# Nanobody variants against a stress-response A/B barrel protein

The target is the stress-response A/B barrel domain-containing protein from Actinomycetes.

Target sequence: MLRHVVLMNWNHELSVEEAAEVKRVLDDLGAQSPDVVAFSHGPDVGVRANGSDYALVADFDNADGWKAYSKHPAHDVVRGVMGKIVSDQAIVQFQIADSIAGSQ

Starting nanobody, numbered sequentially along the chain: DVQLVESGGGLVQPGGSLRLSCVASGFTLSDSLNGWVRQAPGKGLEWVSFITYNGYTFYADSVEGRFAISRDNAKNTLYLQMNRLKPEDTAVYYCAKEYDDYDGFLYPDNMIAGQGTQVTVSS

A model of the two together, with the target as the first chain:
């Protein structure tokens, strides 16, 4: 499977309303994207001094699943919200073991 | 052989308008994120506007309500209509596409850009 990881930094301290909107649009993206196998996201918990502000992790069967997810209309809503508040991001994609062999 | 060729820049008075054009070749505009970025004198690149695969449009807060992005798929051409121009809009404007067709949004280390067109707003 393909694991897609995004780390984001904000260009300002988010208000409660802004943080709630980030959560809402990312939750909707995960729920509406049929190609997503697993989806999680959240703010840095602050244990480390140099952490990024926010992370998203999404798993796909393959790169074609990620490509369809990237083009999904729910992702356009995310781009509108994140484009105003993200100062930078870092992306890595790597292969993980398929869960088929681990099914018991 | 991806190419982006910008035109339509020039000198304009505050309150004036310009229309920038960008002819794309080597790819189809509707298959990628593309838009406009700008670089003011002595500053870094700033995204201005982009249009998505599904035709949704987004604008930086500084230009929202004044600028309009559009795409003519038959001509594979991107436009930026700039209205109510201000001195702070003075910059080189670049037509850009994301380097990987599926990344999130336009930023300097993940875009392919044209040569740029100078827009100068001066009273």
């Amino acid at each position: 499977m393909l694991r897609h990881v995004v780390l984001m930094n904000w260009n300002h301290e988010l208000s409660v309303e802004e943080a709630a909107e980030v959560k809402r649009v990312l939750d909707d993206l995960g729920a509406q994207s049929p190609d997503v196998v697993a989806f999680s996201h959240g703010p840095d918990v602050g244990v480390r001094a140099n952490g990024s502000d926010y992370a998203l992790v999404a798993d796909f069967d393959n790169a074609d699943g990620w490509k369809a997810y990237s083009k999904h209309p729910a992702h356009d809503v995310v781009r509108g919200v994140m484009g105003k508040i993200v100062s930078d991001q870092a992306i890595v994609q790597f292969q993980i073991a398929d869960s088929i062999a681990g099914s018991q | 052989d991806v190419q982006l060729v910008e035109s339509g820049g020039g000198l304009v008075q505050p309150g004036g308008s310009l229309r920038l054009s960008c002819v794309a070749s080597g790819f189809t505009l509707s298959d990628s994120l593309n838009g406009w970025v700008r670089q003011a004198p002595g500053k870094g690149l700033e995204w201005v506007s982009f249009i998505t695969y599904n035709g949704y449009t987004f604008y930086a807060d500084s230009v929202e309500g004044r600028f309009a992005i559009s795409r003519d798929n038959a001509k594979n051409t991107l436009y930026l209509q700039m209205n109510r121009l201000k001195p702070e809009d003075t910059a080189v404007y670049y037509c850009a596409k994301e380097y990987d067709d599926y990344d999130g949004f336009l930023y300097p280390d993940n875009m392919i850009a044209g040569q740029g067109t100078q827009v100068t707003v001066s009273s």

All structures and effects on binding described here are computed predictions, and none has been measured in a laboratory.

## Binder residues near target Arg79 and Lys84

With phenylalanine in place of the binder's Leu33, computed binding goes down relative to the starting design, which remains the baseline. Leucine rests against target Arg79, whereas the variant cannot be placed reliably on the target. The ring may be too bulky for this spot.

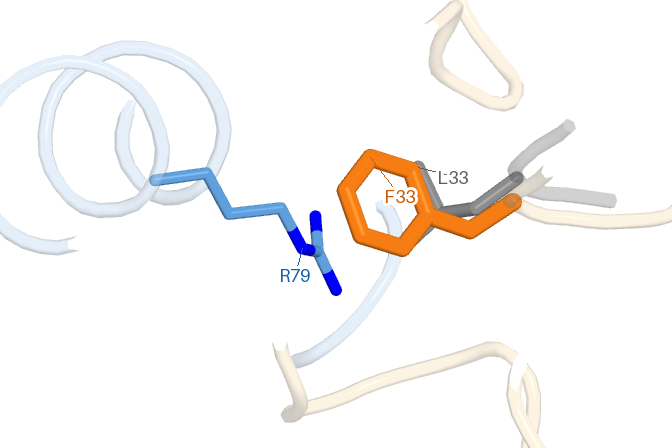
Phenylalanine in place of Leu33 beside target Arg79, with the old side chain gray, the new one orange and the target blue. Each close-up shows one of several predicted models, with close polar atoms joined by dashes; a bond that most other predictions lack is treated as absent in the text.

Glutamate in place of Tyr59 leaves computed binding about level and is not kept. Both side chains only graze target Lys84, and the added negative charge forms no salt bridge with it.

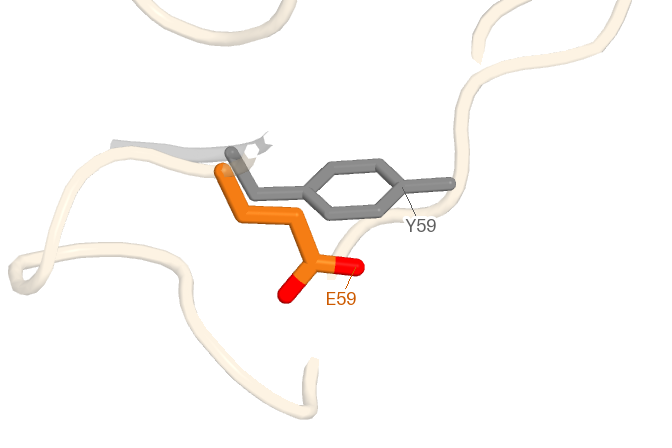
Glutamate in place of Tyr59, with no target residue near enough to draw.

## The three binding loops

A variant combining isoleucine in place of Leu33, lysine in place of Gly104 and tryptophan in place of Tyr107 performs much like the baseline in silico, so the baseline stands. Position 33 still meets target Arg79, and position 104 stays marginal. Tryptophan gives up the packing on target Gln89, while binder Phe105 gains a backbone hydrogen bond to that residue and contacts with target Met8 and Val78. Gains and losses may cancel.

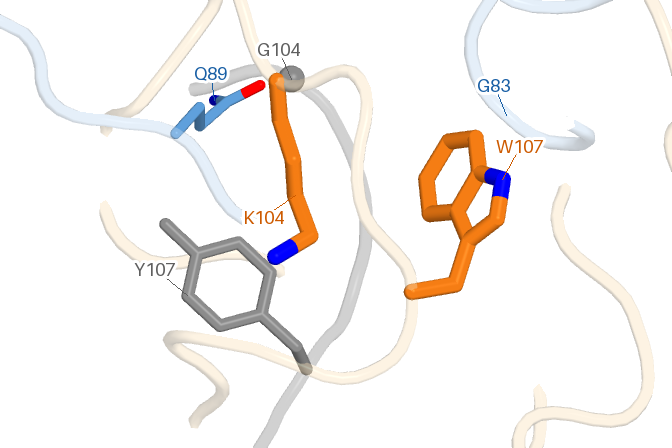
Tryptophan in place of Tyr107 and lysine in place of Gly104 near target Gly83 and Gln89, with the old binder overlaid on the new pose.

Together, aspartate in place of Tyr53, lysine in place of Asn54 and phenylalanine in place of Tyr102 are expected to hurt binding badly. In the baseline, Tyr53 lies against target Lys71, Asn54 hydrogen-bonds to target Asp76 and the Lys71 backbone, and Tyr102 touches target Trp66. The variant yields no dependable pose, and the damage cannot be assigned to any one replacement.

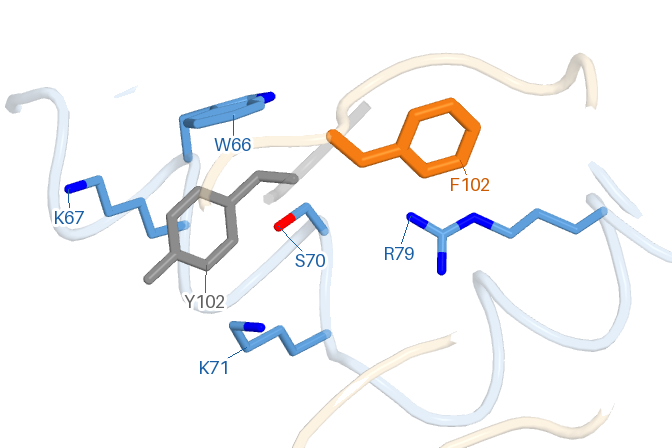
Phenylalanine in place of Tyr102, with target Trp66, Lys67, Ser70 and Lys71.

## The target strand around Gln89 and the helix around Asp76

Phenylalanine in place of Tyr107 outperforms the baseline in silico and is carried forward. Tyrosine contacts only target Gln89, whereas phenylalanine lies along Val86, Ser87, Asp88 and Gln89. Losing the hydroxyl plausibly lets the ring settle against this strand. Binder Asp103 also gains a backbone hydrogen bond to target Gln89, and binder Tyr53 reaches target Arg79.

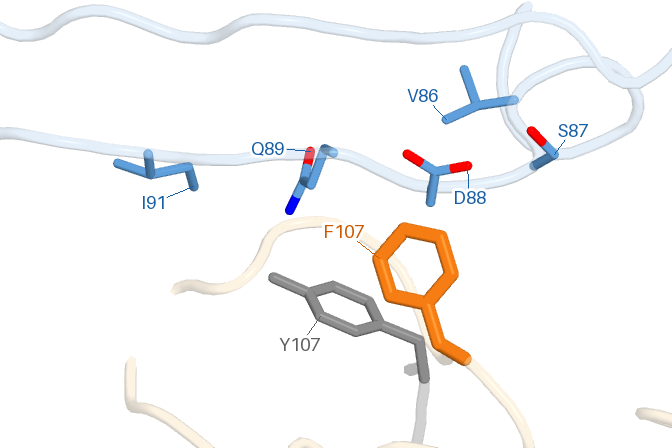
Phenylalanine in place of Tyr107 beside target Val86 through Gln89.

With aspartate in place of Asn54, tryptophan in place of Tyr59 and leucine in place of Phe107, computed binding goes down sharply. Position 54 trades its hydrogen bonds for a negative charge close to target Asp76, leucine retains only Asp88 of the target strand, and position 59 remains peripheral. Charge repulsion and reduced packing could both contribute.

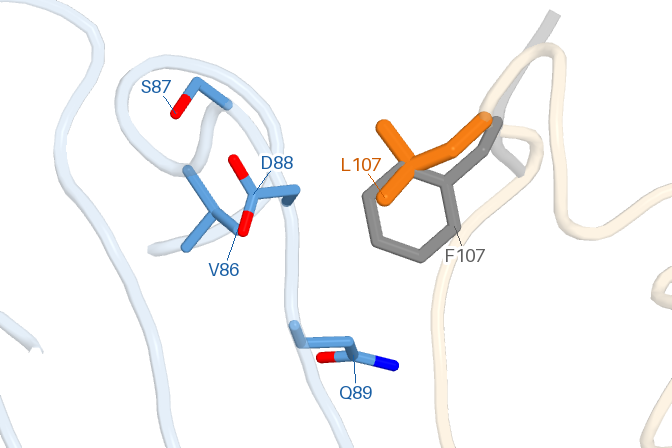
Leucine in place of Phe107 beside target Val86 through Gln89.

Threonine in place of Phe58 makes little difference to computed binding and is not adopted. The smaller side chain loses target Arg79 but keeps Gly80. New contacts, including binder Asn54 with target Asp76 and binder Tyr56 with target Gly80, may compensate.

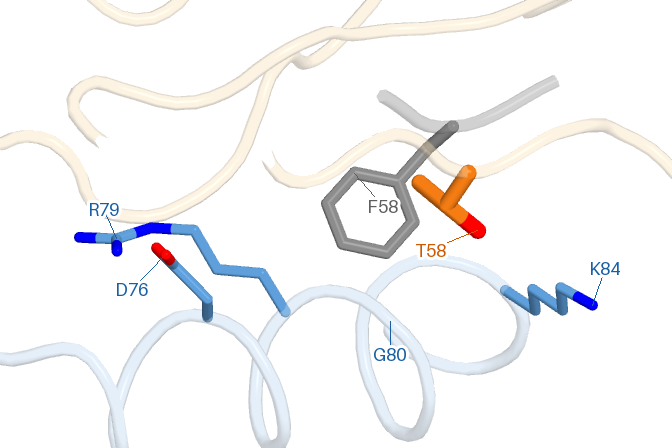
Threonine in place of Phe58, with target Asp76, Arg79, Gly80 and Lys84.

## The binder's CDR3 loop

Histidine in place of Tyr102 is expected to hurt. Tyrosine spans Trp66, Lys67, Ser70 and Lys71 on a target helix. Histidine loses both lysines, although its backbone hydrogen-bonds to Ser70, which suggests that broad coverage by the larger ring matters more than that bond.

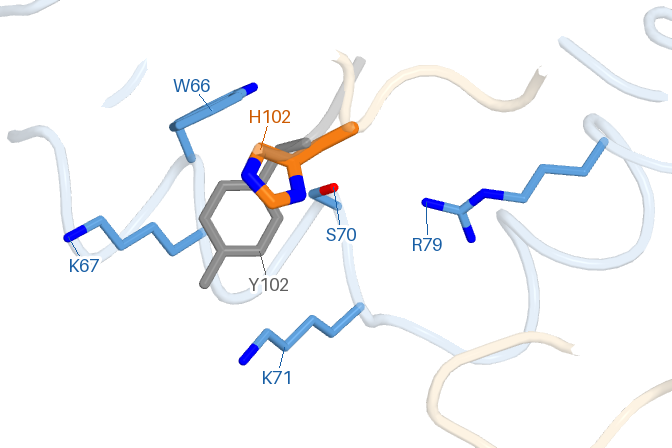
Histidine in place of Tyr102, with target Trp66, Lys67, Ser70 and Lys71.

The variant with leucine in place of Asp103 underperforms in silico. The backbone hydrogen bond to target Gln89 disappears, and leucine makes only glancing contacts in return. The pose also shifts, taking binder Tyr102 off target Trp66, Lys67 and Ser70, so position 103 may act through the shape of the loop.

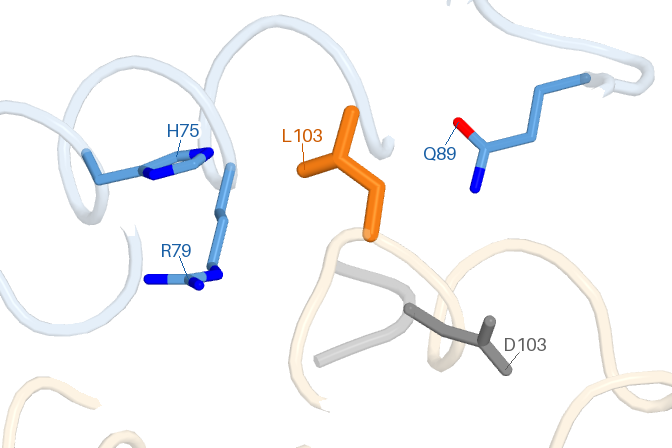
Leucine in place of Asp103 near target His75, Arg79 and Gln89.

Isoleucine in place of Phe105 sends computed binding down. The ring sits against target Arg79, Met82 and Gly83, while isoleucine scarcely reaches Arg79 and the binder moves. A new salt bridge between binder Asp103 and target Arg79 apparently cannot repay the lost packing.

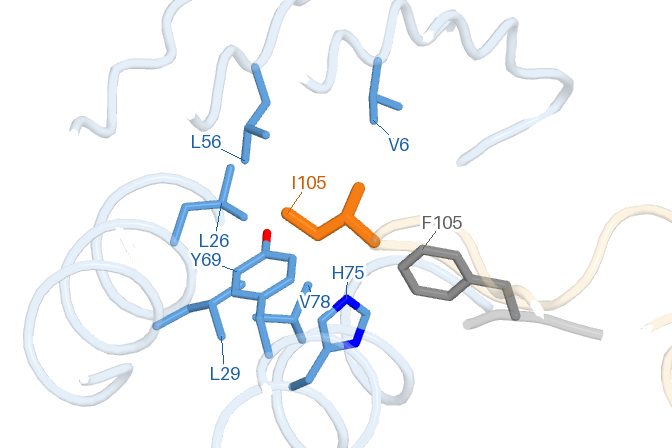
Isoleucine in place of Phe105, with target residues including Val6, Tyr69, His75 and Val78, and the old binder overlaid on the new pose.

Alanine in place of Phe107 is expected to hurt severely. Its methyl group holds no lasting contact with the target, leaving Val86 through Gln89 without the ring's cover. Binder Trp47 gains a hydrogen bond to the backbone of target Gly83, but the strand appears to need a substantial side chain at 107.

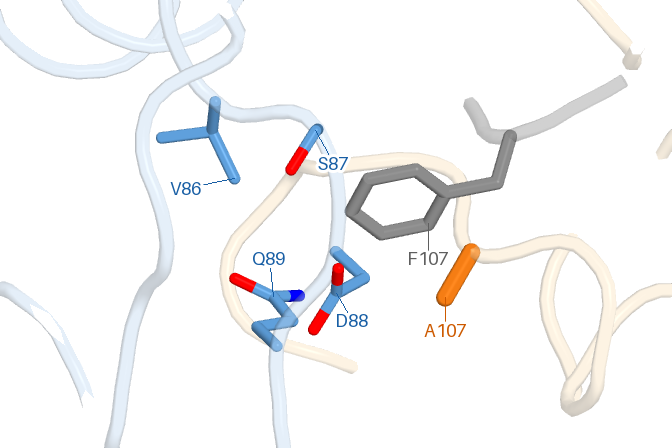
Alanine in place of Phe107 beside target Val86 through Gln89.

With proline in place of Asp103, glutamate in place of Gly104 and isoleucine in place of Phe107, computed binding goes up, and this variant becomes the baseline. Glycine offers only a backbone hydrogen bond to target Arg79. Glutamate keeps it, hydrogen-bonds to target His4, Tyr69 and His75, and touches Val6. The backbone bond at 103 moves from target Gln89 to Arg79, and proline may stiffen the loop. Isoleucine retains target Asp88 and Gln89, while binder Phe105 gains target Met8 and Val86. This variant alone cannot apportion credit among the three replacements.

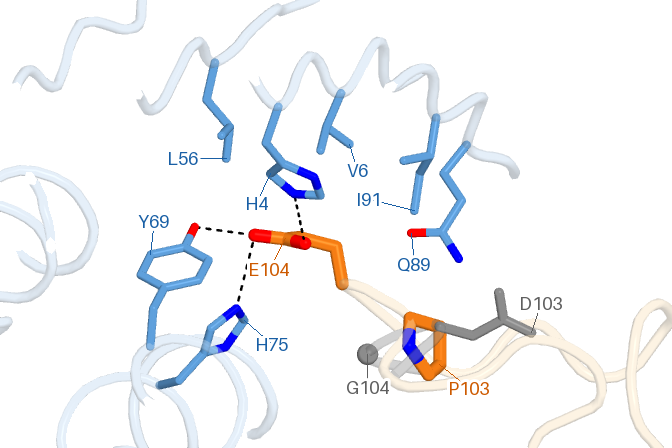
Glutamate in place of Gly104 and proline in place of Asp103, with target His4, Val6, Tyr69, His75 and Gln89.

Glutamine in place of Phe105 underperforms this baseline in silico. It preserves the backbone hydrogen bond to target Gln89 and some packing, but loses target Met8, Val78 and Arg79. A flexible polar amide probably suits this largely hydrophobic patch less well than a ring does.

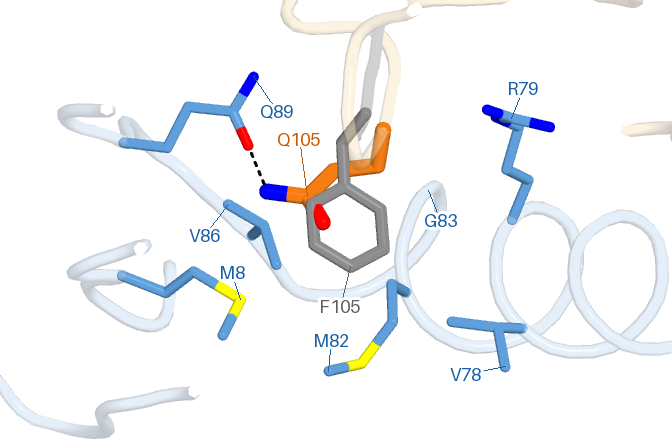
Glutamine in place of Phe105 among target Met8, Val78, Arg79, Met82, Val86 and Gln89.

## Around target Lys71, His4 and Arg79

Isoleucine in place of Tyr53 lowers computed binding. Tyrosine leans on target Lys71, which the shorter, branched side chain only brushes. The effect seems to spread, since binder Glu104 loses packing on target Tyr69 and His75, and its backbone bond switches from target Arg79 to His75.

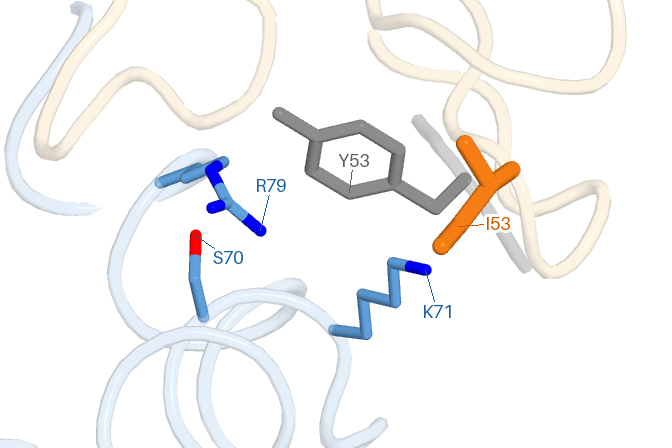
Isoleucine in place of Tyr53 near target Ser70, Lys71 and Arg79.

Combining tyrosine in place of Phe58, phenylalanine in place of Tyr102 and aspartate in place of Glu104 is expected to hurt. Position 102 keeps its partners, and position 58 loses target Arg79. Aspartate still bonds to target His4 but no longer reaches Val6, Tyr69 or His75. Its shorter side chain is a likely cause, although the variant does not isolate it.

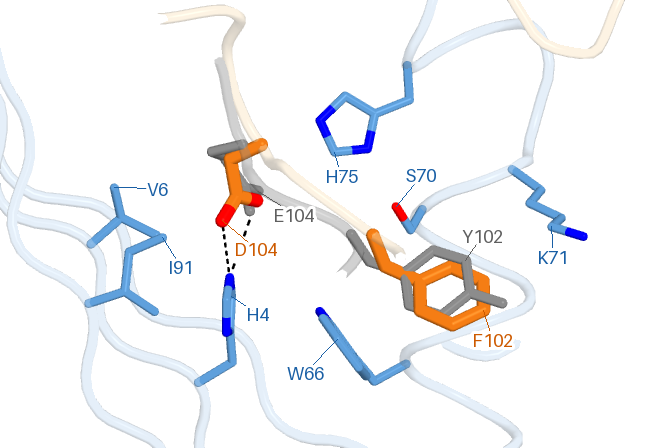
Aspartate in place of Glu104 and phenylalanine in place of Tyr102, with target His4, Val6, Trp66, Ser70 and His75.

Isoleucine in place of Leu33 is expected to help, and it joins the baseline. Both isomers contact target Arg79, so the local contacts do not explain the gain. Small adjustments elsewhere may contribute: binder Pro103 gains a backbone hydrogen bond to target Ser70, binder Glu104 gains one to target His75, and binder Phe105 exchanges target Arg79 for Val6.

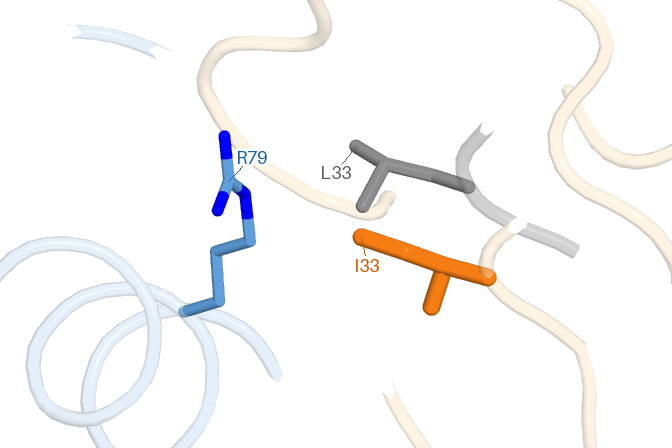
Isoleucine in place of Leu33 beside target Arg79.

With serine in place of Glu104, computed binding goes down steeply. Serine makes no stable target contact, forfeiting the hydrogen bonds to target His4 and Tyr69, the packing on Val6 and the backbone bonds to His75 and Arg79. This single replacement supports a major role for glutamate, probably through both its reach and its carboxylate.

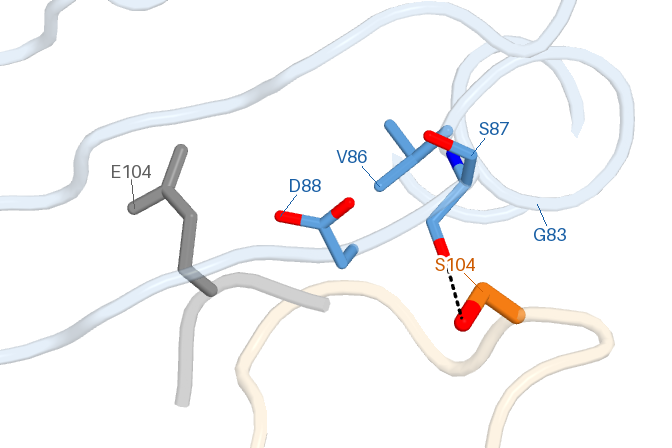
Serine in place of Glu104, with target Gly83, Val86, Ser87 and Asp88, and the old binder overlaid on the new pose.

## The binder's CDR2 loop at target Asp76

Aspartate in place of Asn54 underperforms by a wide margin in silico. Asparagine hydrogen-bonds to target Asp76, whereas aspartate holds no persistent contact. The two are similar in size, so the likely cause is the exchange of a hydrogen-bond donor for a charge that repels Asp76. That reading also fits the earlier combination containing this replacement.

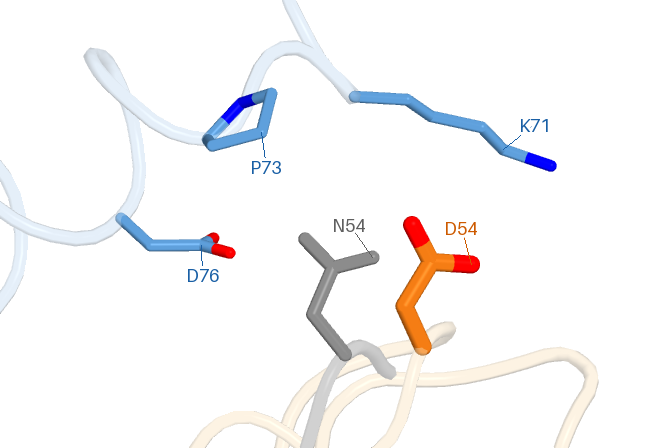
Aspartate in place of Asn54 near target Lys71, Pro73 and Asp76.

## The whole interface

The best design carries isoleucine in place of Leu33, proline in place of Asp103, glutamate in place of Gly104 and isoleucine in place of Tyr107. It far outperforms the starting design in silico, and its interface is predicted with confidence.

Final sequence: DVQLVESGGGLVQPGGSLRLSCVASGFTLSDSINGWVRQAPGKGLEWVSFITYNGYTFYADSVEGRFAISRDNAKNTLYLQMNRLKPEDTAVYYCAKEYDDYPEFLIPDNMIAGQGTQVTVSS

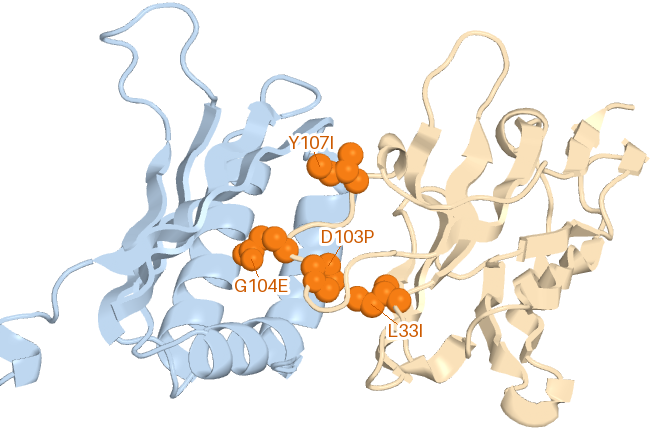
The final complex, with the target pale blue, the binder pale orange and side chains that differ from the start as orange spheres.

The predictions favor a binder whose CDR3 bridges the target's helices and strands. Position 104 does best with glutamate, which is long enough to bond to target His4 and Tyr69. Position 105 prefers phenylalanine against target Val6, Met8, Val78 and Met82, and position 102 a broad aromatic ring on the helix bearing Trp66. Position 107 needs a sizeable nonpolar side chain, such as phenylalanine or isoleucine, along target Val86 through Gln89. Proline at 103 fits this arrangement, though it is tested only in combination.

Outside CDR3, the predictions favor isoleucine at 33 against target Arg79, tyrosine at 53 against target Lys71 and a neutral donor, asparagine, at 54 for target Asp76. Positions 58 and 59 appear more tolerant. The predictions weigh against a negative charge at 54, phenylalanine at 33, leucine at 103, a short side chain at 104 or 107, and smaller or nonaromatic substitutes for the rings at 53, 102 and 105.